# An antibody Fv against an isochorismatase family protein

The target was an isochorismatase family protein from Hyphomicrobiales, possibly a single domain of it. The site was a set of strands, rich in hydrophobic side chains, and their neighboring loops. All structures and binding effects described here were computed, and none was measured.

Target sequence: MSLPTKLVVVMAFDLADNGELAPAFDAVQFDSEERALRSARDLSRKHHGVIAWSRDAEPNIGEYGPPTTIFQSGEIPDME

Starting Fv: VH: EVQLLESGGGLVQPGGSLRLSCAASGFPIRDIEMAWVRQAPGKGLEWVSRIGIVSNDIHYADSVKGRFTISRDNSKNTLYLQMNSLRAEDTAVYYCAGMDLGTPDDDGKPVRTYFQHWGQGTLVTVSS VL: DIQMTQSPSSLSASVGDRVTITCRASQSIDSYLAWYQQKPGKAPKLLIYKASTLQTGVPSRFSGSGSGTEFSLTISGLQPDDFATYYCQQYYSNLYTFGQGTKVEIK

Folding the sequences together gives this model.
Amino acid sequence: MSLPTKLVVVMAFDLADNGELAPAFDAVQFDSEERALRSARDLSRKHHGVIAWSRDAEPNIGEYGPPTTIFQSGEIPDME
Amino acid sequence: EVQLLESGGGLVQPGGSLRLSCAASGFPIRDIEMAWVRQAPGKGLEWVSRIGIVSNDIHYADSVKGRFTISRDNSKNTLYLQMNSLRAEDTAVYYCAGMDLGTPDDDGKPVRTYFQHWGQGTLVTVSS
Amino acid sequence: DIQMTQSPSSLSASVGDRVTITCRASQSIDSYLAWYQQKPGKAPKLLIYKASTLQTGVPSRFSGSGSGTEFSLTISGLQPDDFATYYCQQYYSNLYTFGQGTKVEIK
Repeated sequence: MSLPTKLVVVMAFDLADNGELAPAFDAVQFDSEERALRSARDLSRKHHGVIAWSRDAEPNIGEYGPPTTIFQSGEIPDME
Repeated sequence: EVQLLESGGGLVQPGGSLRLSCAASGFPIRDIEMAWVRQAPGKGLEWVSRIGIVSNDIHYADSVKGRFTISRDNSKNTLYLQMNSLRAEDTAVYYCAGMDLGTPDDDGKPVRTYFQHWGQGTLVTVSS
Repeated sequence: DIQMTQSPSSLSASVGDRVTITCRASQSIDSYLAWYQQKPGKAPKLLIYKASTLQTGVPSRFSGSGSGTEFSLTISGLQPDDFATYYCQQYYSNLYTFGQGTKVEIK
């Protein structure tokens, strides 16, 4: 499977009973940064933390490049 | 071309331990979810464990909780399964599987994903 | 846990036949169901996801249908290459479960 031109991801987190951040749902990918941004803004009203990010494809090495944050709200866990 | 290659299987006594590895090539595992699925000889498929793209997104089947630990090393593009306190019923071919991130459905609901990429499997035999 | 029950457990059919395998969930899983093909000695291969969407490269003789609790996989025009065991799998919950499998034998 070839890499898409850009990987665009939205994640949301809530506080668990033990006070740790837990994913509200499995991370989702979008076909555009615009749709991801809209989704992230909507989710930010419902969840403790939300992040949307993208990474450009680097076809020569079969990987994605460094992440760029599209949207961030609230508290998110360390991503790496 | 995406490839997943398991290793570390073998014969082990009950109560013993093994560490399985899954080396990925042609695809960075840091951007997908990874899983272990096993198949006992002559039996069906059983999901064992899953790890998401964040470190606290880890899930286990009840049959292995407290005994198995899934982990990944993104810099080595490798998935691991530490198996402790092995039992005869853990005898199986263990498959490494990759799970592309899901897209929102038509209702906008978050969706989970399924097993798109499979390794060839490594046999674990737990026997006296 | 969401239990997945497949039927039949095995079937025999001739090249060219139309065969249907069913999968029933113990609770609604909407359309979050995948089908896999596994040939002897090989890893499973994804055929269908979201109940009815064909994975890239899968022949069009495979089709899926259903939603809620009842699902089917149909092979129209069975080929010798279709000798395999087929598994359904729900991905509605974090605790993924598979059906027990259906073995398709070619006469």

Numbering runs sequentially along each chain rather than by an antibody scheme. Antibody residues carry their chain label, and unlabelled residues belong to the target.

At the start, the contacts came from VH rather than VL. CDR-H1 lay by L7, R55 and Y64, CDR-H2 covered M11, F13 and M79, and CDR-H3 ran along F25 to F30. Each step was made on, and compared with, the best design so far, called the template.

## Step 1: VH P to L at position 104

With P to L at VH position 104, the predicted hold on the target tightened greatly. The proline had packed against F30 alone. Leucine kept that contact and added V28, although VH T103 slipped off Q29. The longer, branched side chain probably covered this hydrophobic patch better. The variant became the template.

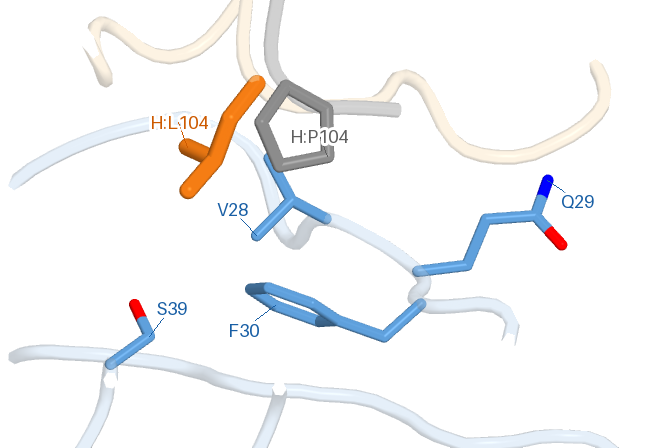
VH P to L at position 104, with the old side chain gray, the new one orange, and target V28, Q29 and F30 blue. Throughout, dashed lines are the polar contacts of just the one model drawn; the discussion ignores those that don't recur across predictions.

## Step 2: VH I to F at position 32, L to I at 101, L to Y at 104

According to the model, swapping VH I to F at position 32, L to I at 101 and L to Y at 104 likely weakened binding severely. No reliable pose emerged, so the new contacts were unknown. VH I32 had made no steady contact, but VH L101 had rested on V9, A27 and Q29, and VH L104 on V28 and F30. Reshaping both leucines may have spoiled that fit.

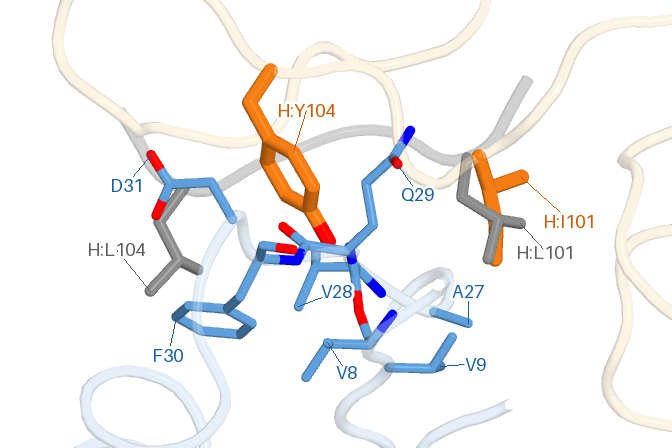
VH L to I at 101 and L to Y at 104, laid onto the earlier pose beside V9 and A27 to F30.

## Step 3: VH F to Y at position 27

The variant with F to Y at VH position 27 was predicted to bind about as strongly as the template. The phenylalanine had no steady partner, whereas tyrosine leaned on Y64. That contact apparently added little, and the swap was not kept.

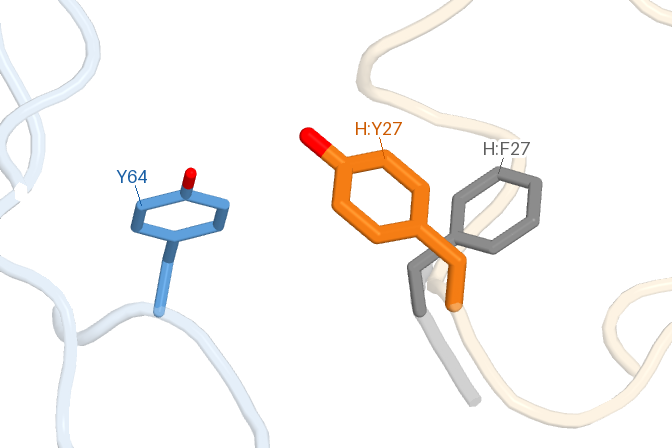
VH F to Y at position 27, beside Y64.

## Step 4: VH R to Y at position 112

With R to Y at VH position 112, modelled recognition of the target deteriorated sharply. The arginine had formed a salt bridge with D26, which neutral tyrosine cannot replace. That was a plausible cause, though the variant could not be placed with confidence.

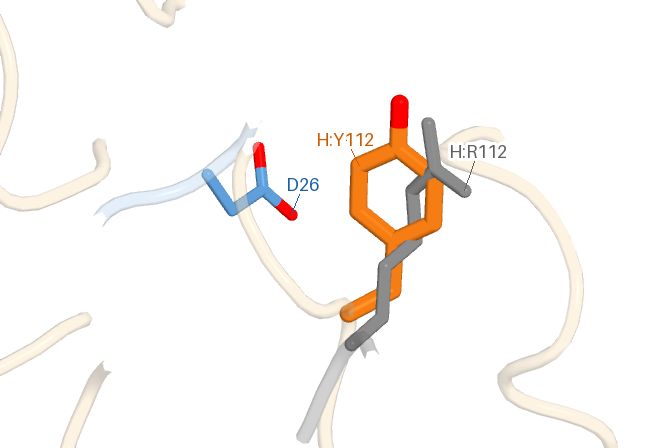
VH R to Y at position 112, laid onto the earlier pose near D26.

## Step 5: VH E to N at position 33

Predicted binding strength with E to N at VH position 33 seemed higher than the template's. The glutamate had sat close to D26, one negative charge against another. Asparagine made no steady contact, so the gain probably came from relieving that repulsion. This became the template.

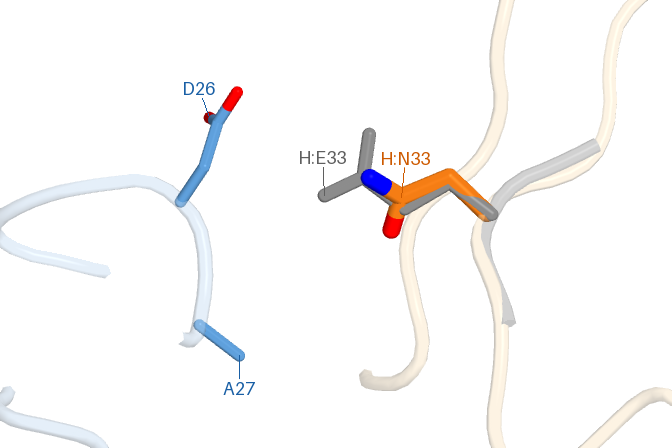
VH E to N at position 33, near D26 and A27.

## Step 6: VH N to A at position 56

Swapping N to A at VH position 56 left the computed hold essentially unchanged. A hydrogen bond to the L21 backbone gave way to packing against P23, seemingly an even trade. The template kept its asparagine.

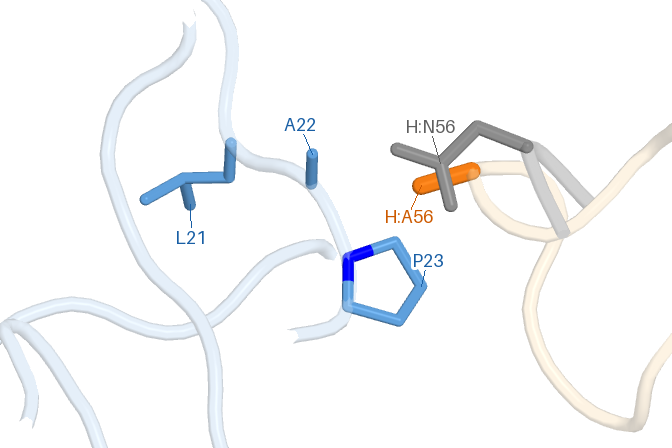
VH N to A at position 56, beside L21, A22 and P23.

## Step 7: VH D to Y at position 31, L to D at 101, T to S at 103

By the model's account, VH D to Y at position 31, L to D at 101 and T to S at 103 likely cost a great deal of binding. There was no trustworthy pose. The swaps removed the VH D31 salt bridge to R55 and put a charge where VH L101 had met V9 and A27, while VH T103 had only grazed the target. Burying a carboxylate is expensive, but no swap was isolated.

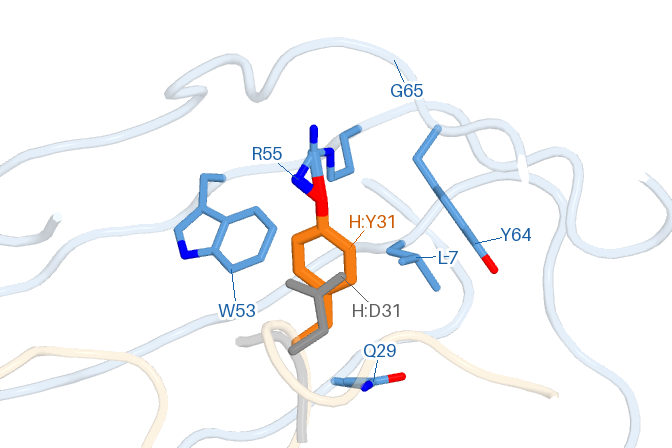
VH D to Y at position 31, with L7, W53, R55 and Y64.

## Step 8: VH P to S at position 28, L to I at 101, L to Y at 104

The variant with VH P to S at position 28, L to I at 101 and L to Y at 104 was predicted to bind far more weakly than the template. VH S28 only brushed E63, where proline had packed on Y64. VH I101 kept the backbone hydrogen bond to Q29 but traded V9 for V28, and VH Y104 still covered V28 and F30. VH I53 lost A27, and the salt bridge from VH R112 to D26 broke. Isoleucine branches nearer the backbone than leucine, which may explain its missing V9, but the blame could not be divided.

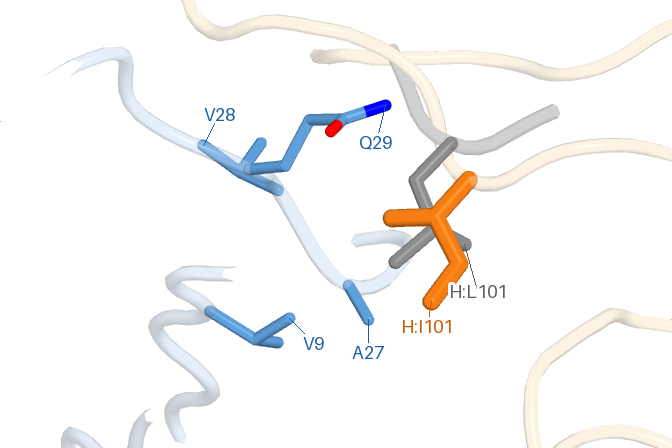
VH L to I at position 101, with V9, A27, V28 and Q29.

## Step 9: VH F to V at position 27, I to Y at 53, L to N at 101

With VH F to V at position 27, I to Y at 53 and L to N at 101, predicted recognition fell steeply. No dependable pose was found. In this template VH F27 lay on Y64, VH I53 on M11 and A27, and VH L101 on V9, A27 and Q29. Making these hydrophobic side chains smaller, bulkier and polar, respectively, probably disturbed too much packing at once.

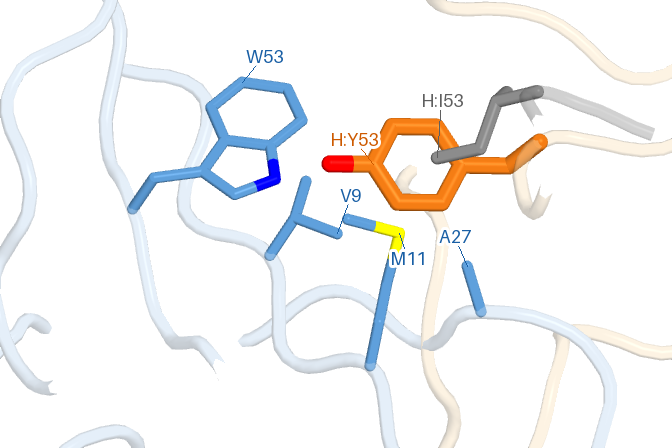
VH I to Y at position 53, laid onto the earlier pose among V9, M11, A27 and W53.

## Step 10: VH P to R at position 28

Computed binding strength for P to R at VH position 28 seemed level with the template's. The arginine packed against E63 instead of Y64, without forming a salt bridge. The position appeared tolerant, and proline stayed.

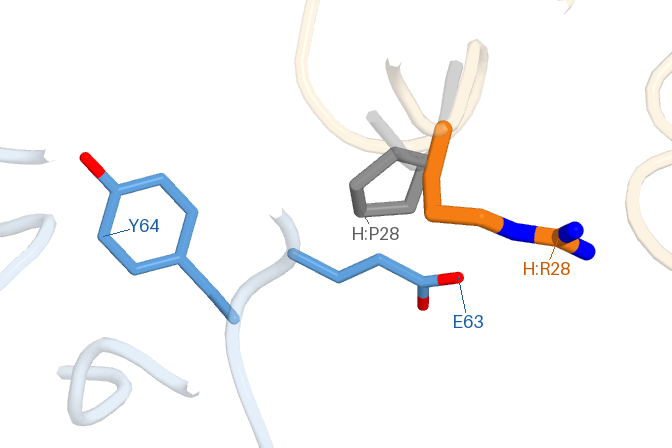
VH P to R at position 28, near E63 and Y64.

## Step 11: VH G to F at position 26, G to S at 102, L to Y at 104

With VH G to F at position 26, G to S at 102 and L to Y at 104, the predicted hold loosened greatly. VH F26 skimmed G62, much as glycine had skimmed Y64. VH S102 kept the backbone bond to Q29, added one to A27 and touched V28. VH Y104 retained V28 and F30 and hydrogen-bonded to S39, while VH N56 gained P23 and VH T103 gained Q29. These richer contacts did not explain the loss. Replacing glycines can strain a loop, and tyrosine at VH 104 had also featured in steps 2 and 8, though never alone.

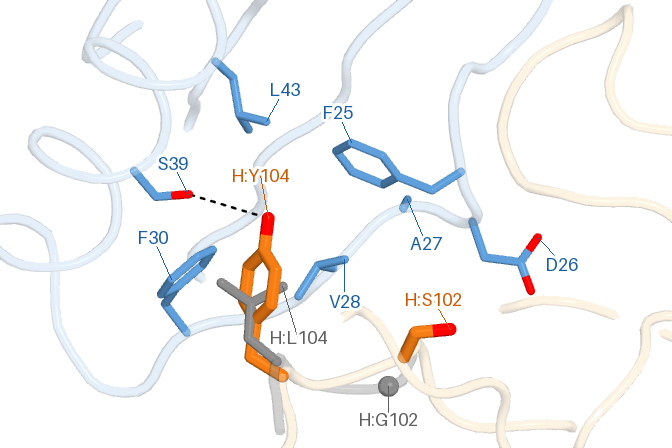
VH L to Y at 104 and G to S at 102, with A27, V28, F30 and S39.

## Step 12: VH R to Y at position 112

On the template carrying VH N33, the model indicated that R to Y at VH position 112 likely diminished binding. Tyrosine packed against D26 in place of the salt bridge, and contact with P23 passed from VH D57 to VH N56. The loss was milder than in step 4, but both suggested that a ring was a poor substitute for the charge.

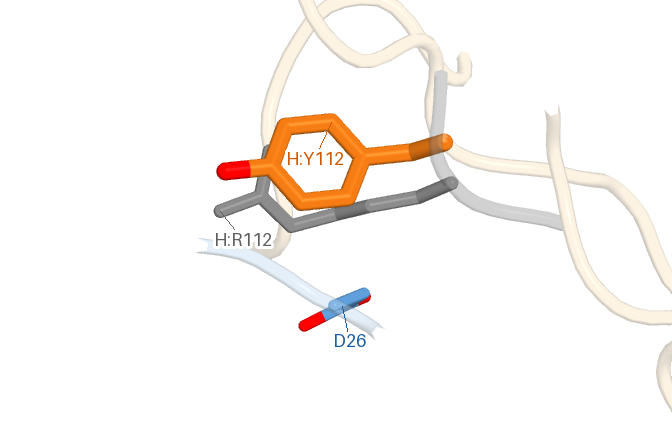
VH R to Y at position 112, against D26.

## Step 13: VH G to R at position 26, D to S at 31, P to S at 110

The variant with VH G to R at position 26, D to S at 31 and P to S at 110 was expected to bind less strongly than the template. VH R26 hardly reached G62. VH S31 touched Y64, giving up L7 and the salt bridge to R55. VH S110 stayed on F25 and added a hydrogen bond to the D26 backbone. The lost bridge was one suspect, and greater loop flexibility without the proline was another.

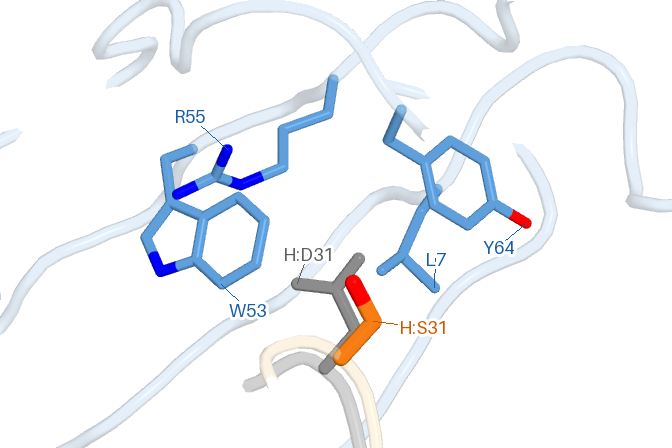
VH D to S at position 31, with L7, R55 and Y64.

## Step 14: VH D to N at position 31

With D to N at VH position 31, modelled recognition continued much as before. Asparagine kept L7 but lost both the packing and the salt bridge with R55. The bridge therefore seemed dispensable in this template, and unlikely to explain step 13 alone. Aspartate was retained.

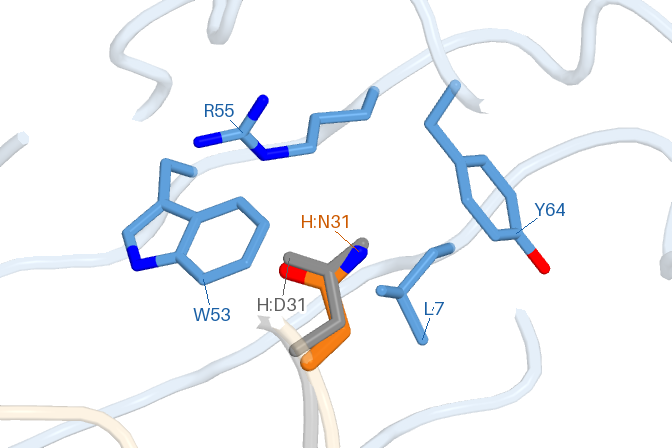
VH D to N at position 31, near L7, W53 and R55.

## Step 15: VH R to W at position 30, V to F at 54, N to I at 56

Predicted binding strength with VH R to W at position 30, V to F at 54 and N to I at 56 seemed higher than the template's. VH R30 had bridged to E80 but sat near the like charge of R55, whereas tryptophan packed on W53 and P67. VH F54 kept the valine's M11, F13 and M79 and extended to I51, W53 and P77. VH I56 exchanged the L21 backbone bond for F13, P23 and P77.

Elsewhere, VH F27 gained L7, VH P28 gained R55, and VH D31 hydrogen-bonded to W53. VH I53 left A27, VH R50 lost its salt bridge to D26, and VH D57 no longer sat near that like charge. Broader hydrophobic burial probably drove the gain, though no single swap could be credited. All three entered the template.

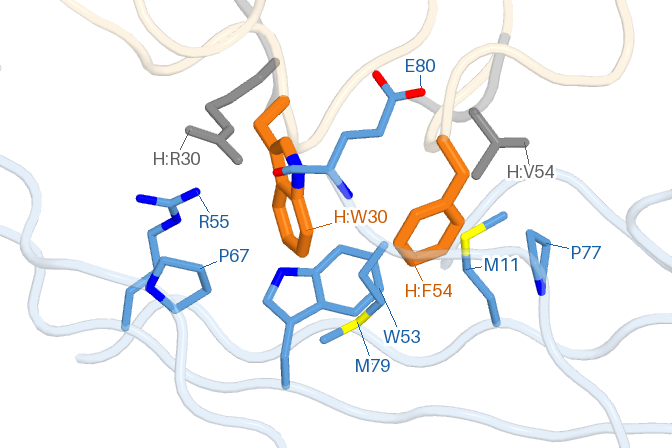
VH V to F at 54 and R to W at 30, with M11, W53, P67, P77 and M79.

## Step 16: VH G to L at position 26, F to M at 54, R to W at 112

With VH G to L at position 26, F to M at 54 and R to W at 112, the computed hold loosened drastically. VH L26 remained at the fringe, by Y64. VH M54 touched W53, M79 and E80 but abandoned M11, F13, I51 and P77. VH W112 lay on F25 and D26 without a salt bridge. The neighboring contacts gained and lost in step 15 reverted. Losing the charge fitted steps 4 and 12, and flexible methionine probably filled the hydrophobic patch less well than the ring.

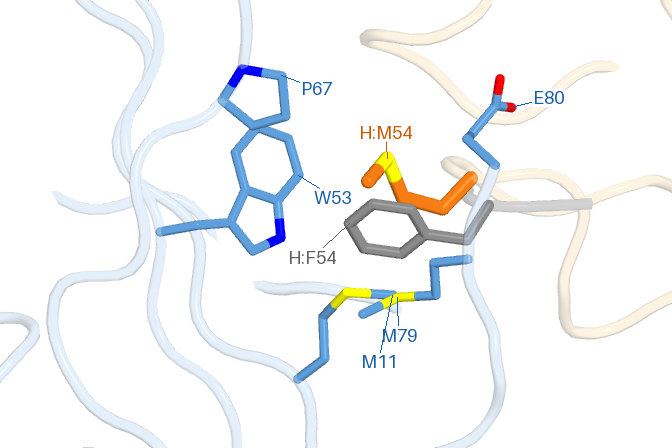
VH F to M at position 54, with the old binder laid onto the new pose near M11, W53, M79 and E80.

## Step 17: VH D to N at position 31

On the template from step 15, the model suggested that D to N at VH position 31 likely weakened binding greatly. The aspartate had been packing on and hydrogen-bonding to W53 as well as pairing with R55. Asparagine touched only L7, and the pose shifted. VH F27 left L7 and Y64 and VH P28 left R55, while VH W30 picked up R55 and Y64 and VH R50 regained D26. A swap that was harmless in step 14 was costly here, probably because the remodelled interface had come to depend on this carboxylate.

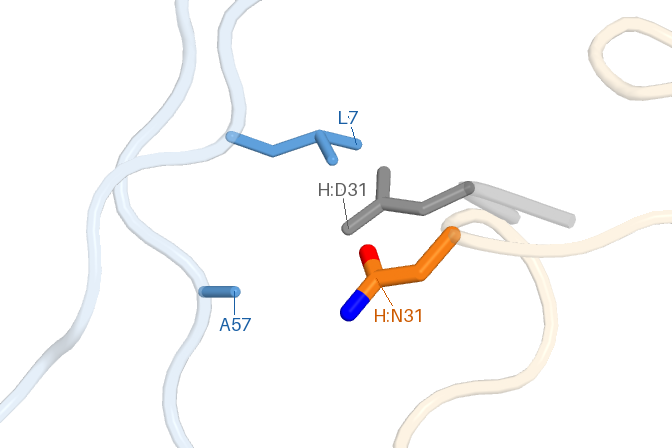
VH D to N at position 31, with the old binder laid onto the new pose near L7 and A57.

## The resulting design

The best design came from step 15 and carried VH W30, N33, F54, I56 and L104, with VL unchanged. Its interface was modelled with confidence, and it was predicted to bind far better than the starting Fv.

Final Fv: VH: EVQLLESGGGLVQPGGSLRLSCAASGFPIWDINMAWVRQAPGKGLEWVSRIGIFSIDIHYADSVKGRFTISRDNSKNTLYLQMNSLRAEDTAVYYCAGMDLGTLDDDGKPVRTYFQHWGQGTLVTVSS VL: DIQMTQSPSSLSASVGDRVTITCRASQSIDSYLAWYQQKPGKAPKLLIYKASTLQTGVPSRFSGSGSGTEFSLTISGLQPDDFATYYCQQYYSNLYTFGQGTKVEIK

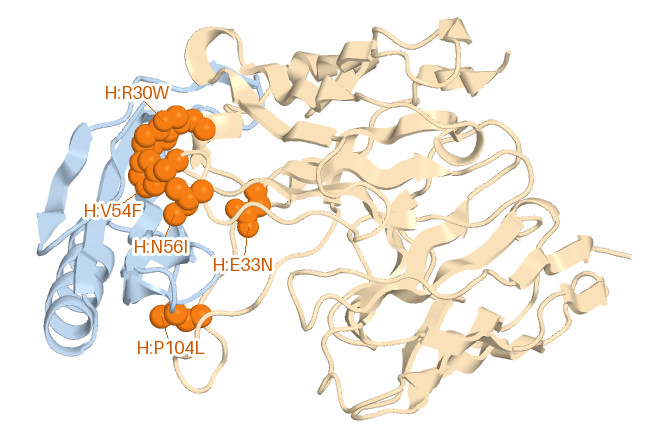
The final complex, with the target pale blue, the binder pale orange and the side chains that differ from the start as orange spheres.

## What this target wants from a binder

The predictions favored broad hydrophobic cover of the strands. VH F54, flanked by VH I53 and VH I56, covered the patch around M11, F13, W53 and M79, and VH W30 lay on W53 and P67. In CDR-H3, they favored leucine at VH 104 over V28 and F30, and keeping VH L101 against L7 and V9, with the backbone of VH 101 and 102 bonded to Q29.

They also favored well-placed charges: arginine at VH 112 for D26, a neutral residue at VH 33, and, in the final interface, aspartate at VH 31 for W53 and R55. Single swaps at VH 27, 28 and 56 made little difference on the templates where they were tried.

The predictions argued against an acid at VH 33 and an aromatic at VH 112. Replacing VH G26 or VH L101, or putting tyrosine at VH 104, always accompanied a predicted loss, though only in combination with other swaps. Extra contacts alone did not ensure a predicted gain, and a swap tolerated on one template was not necessarily tolerated on the next.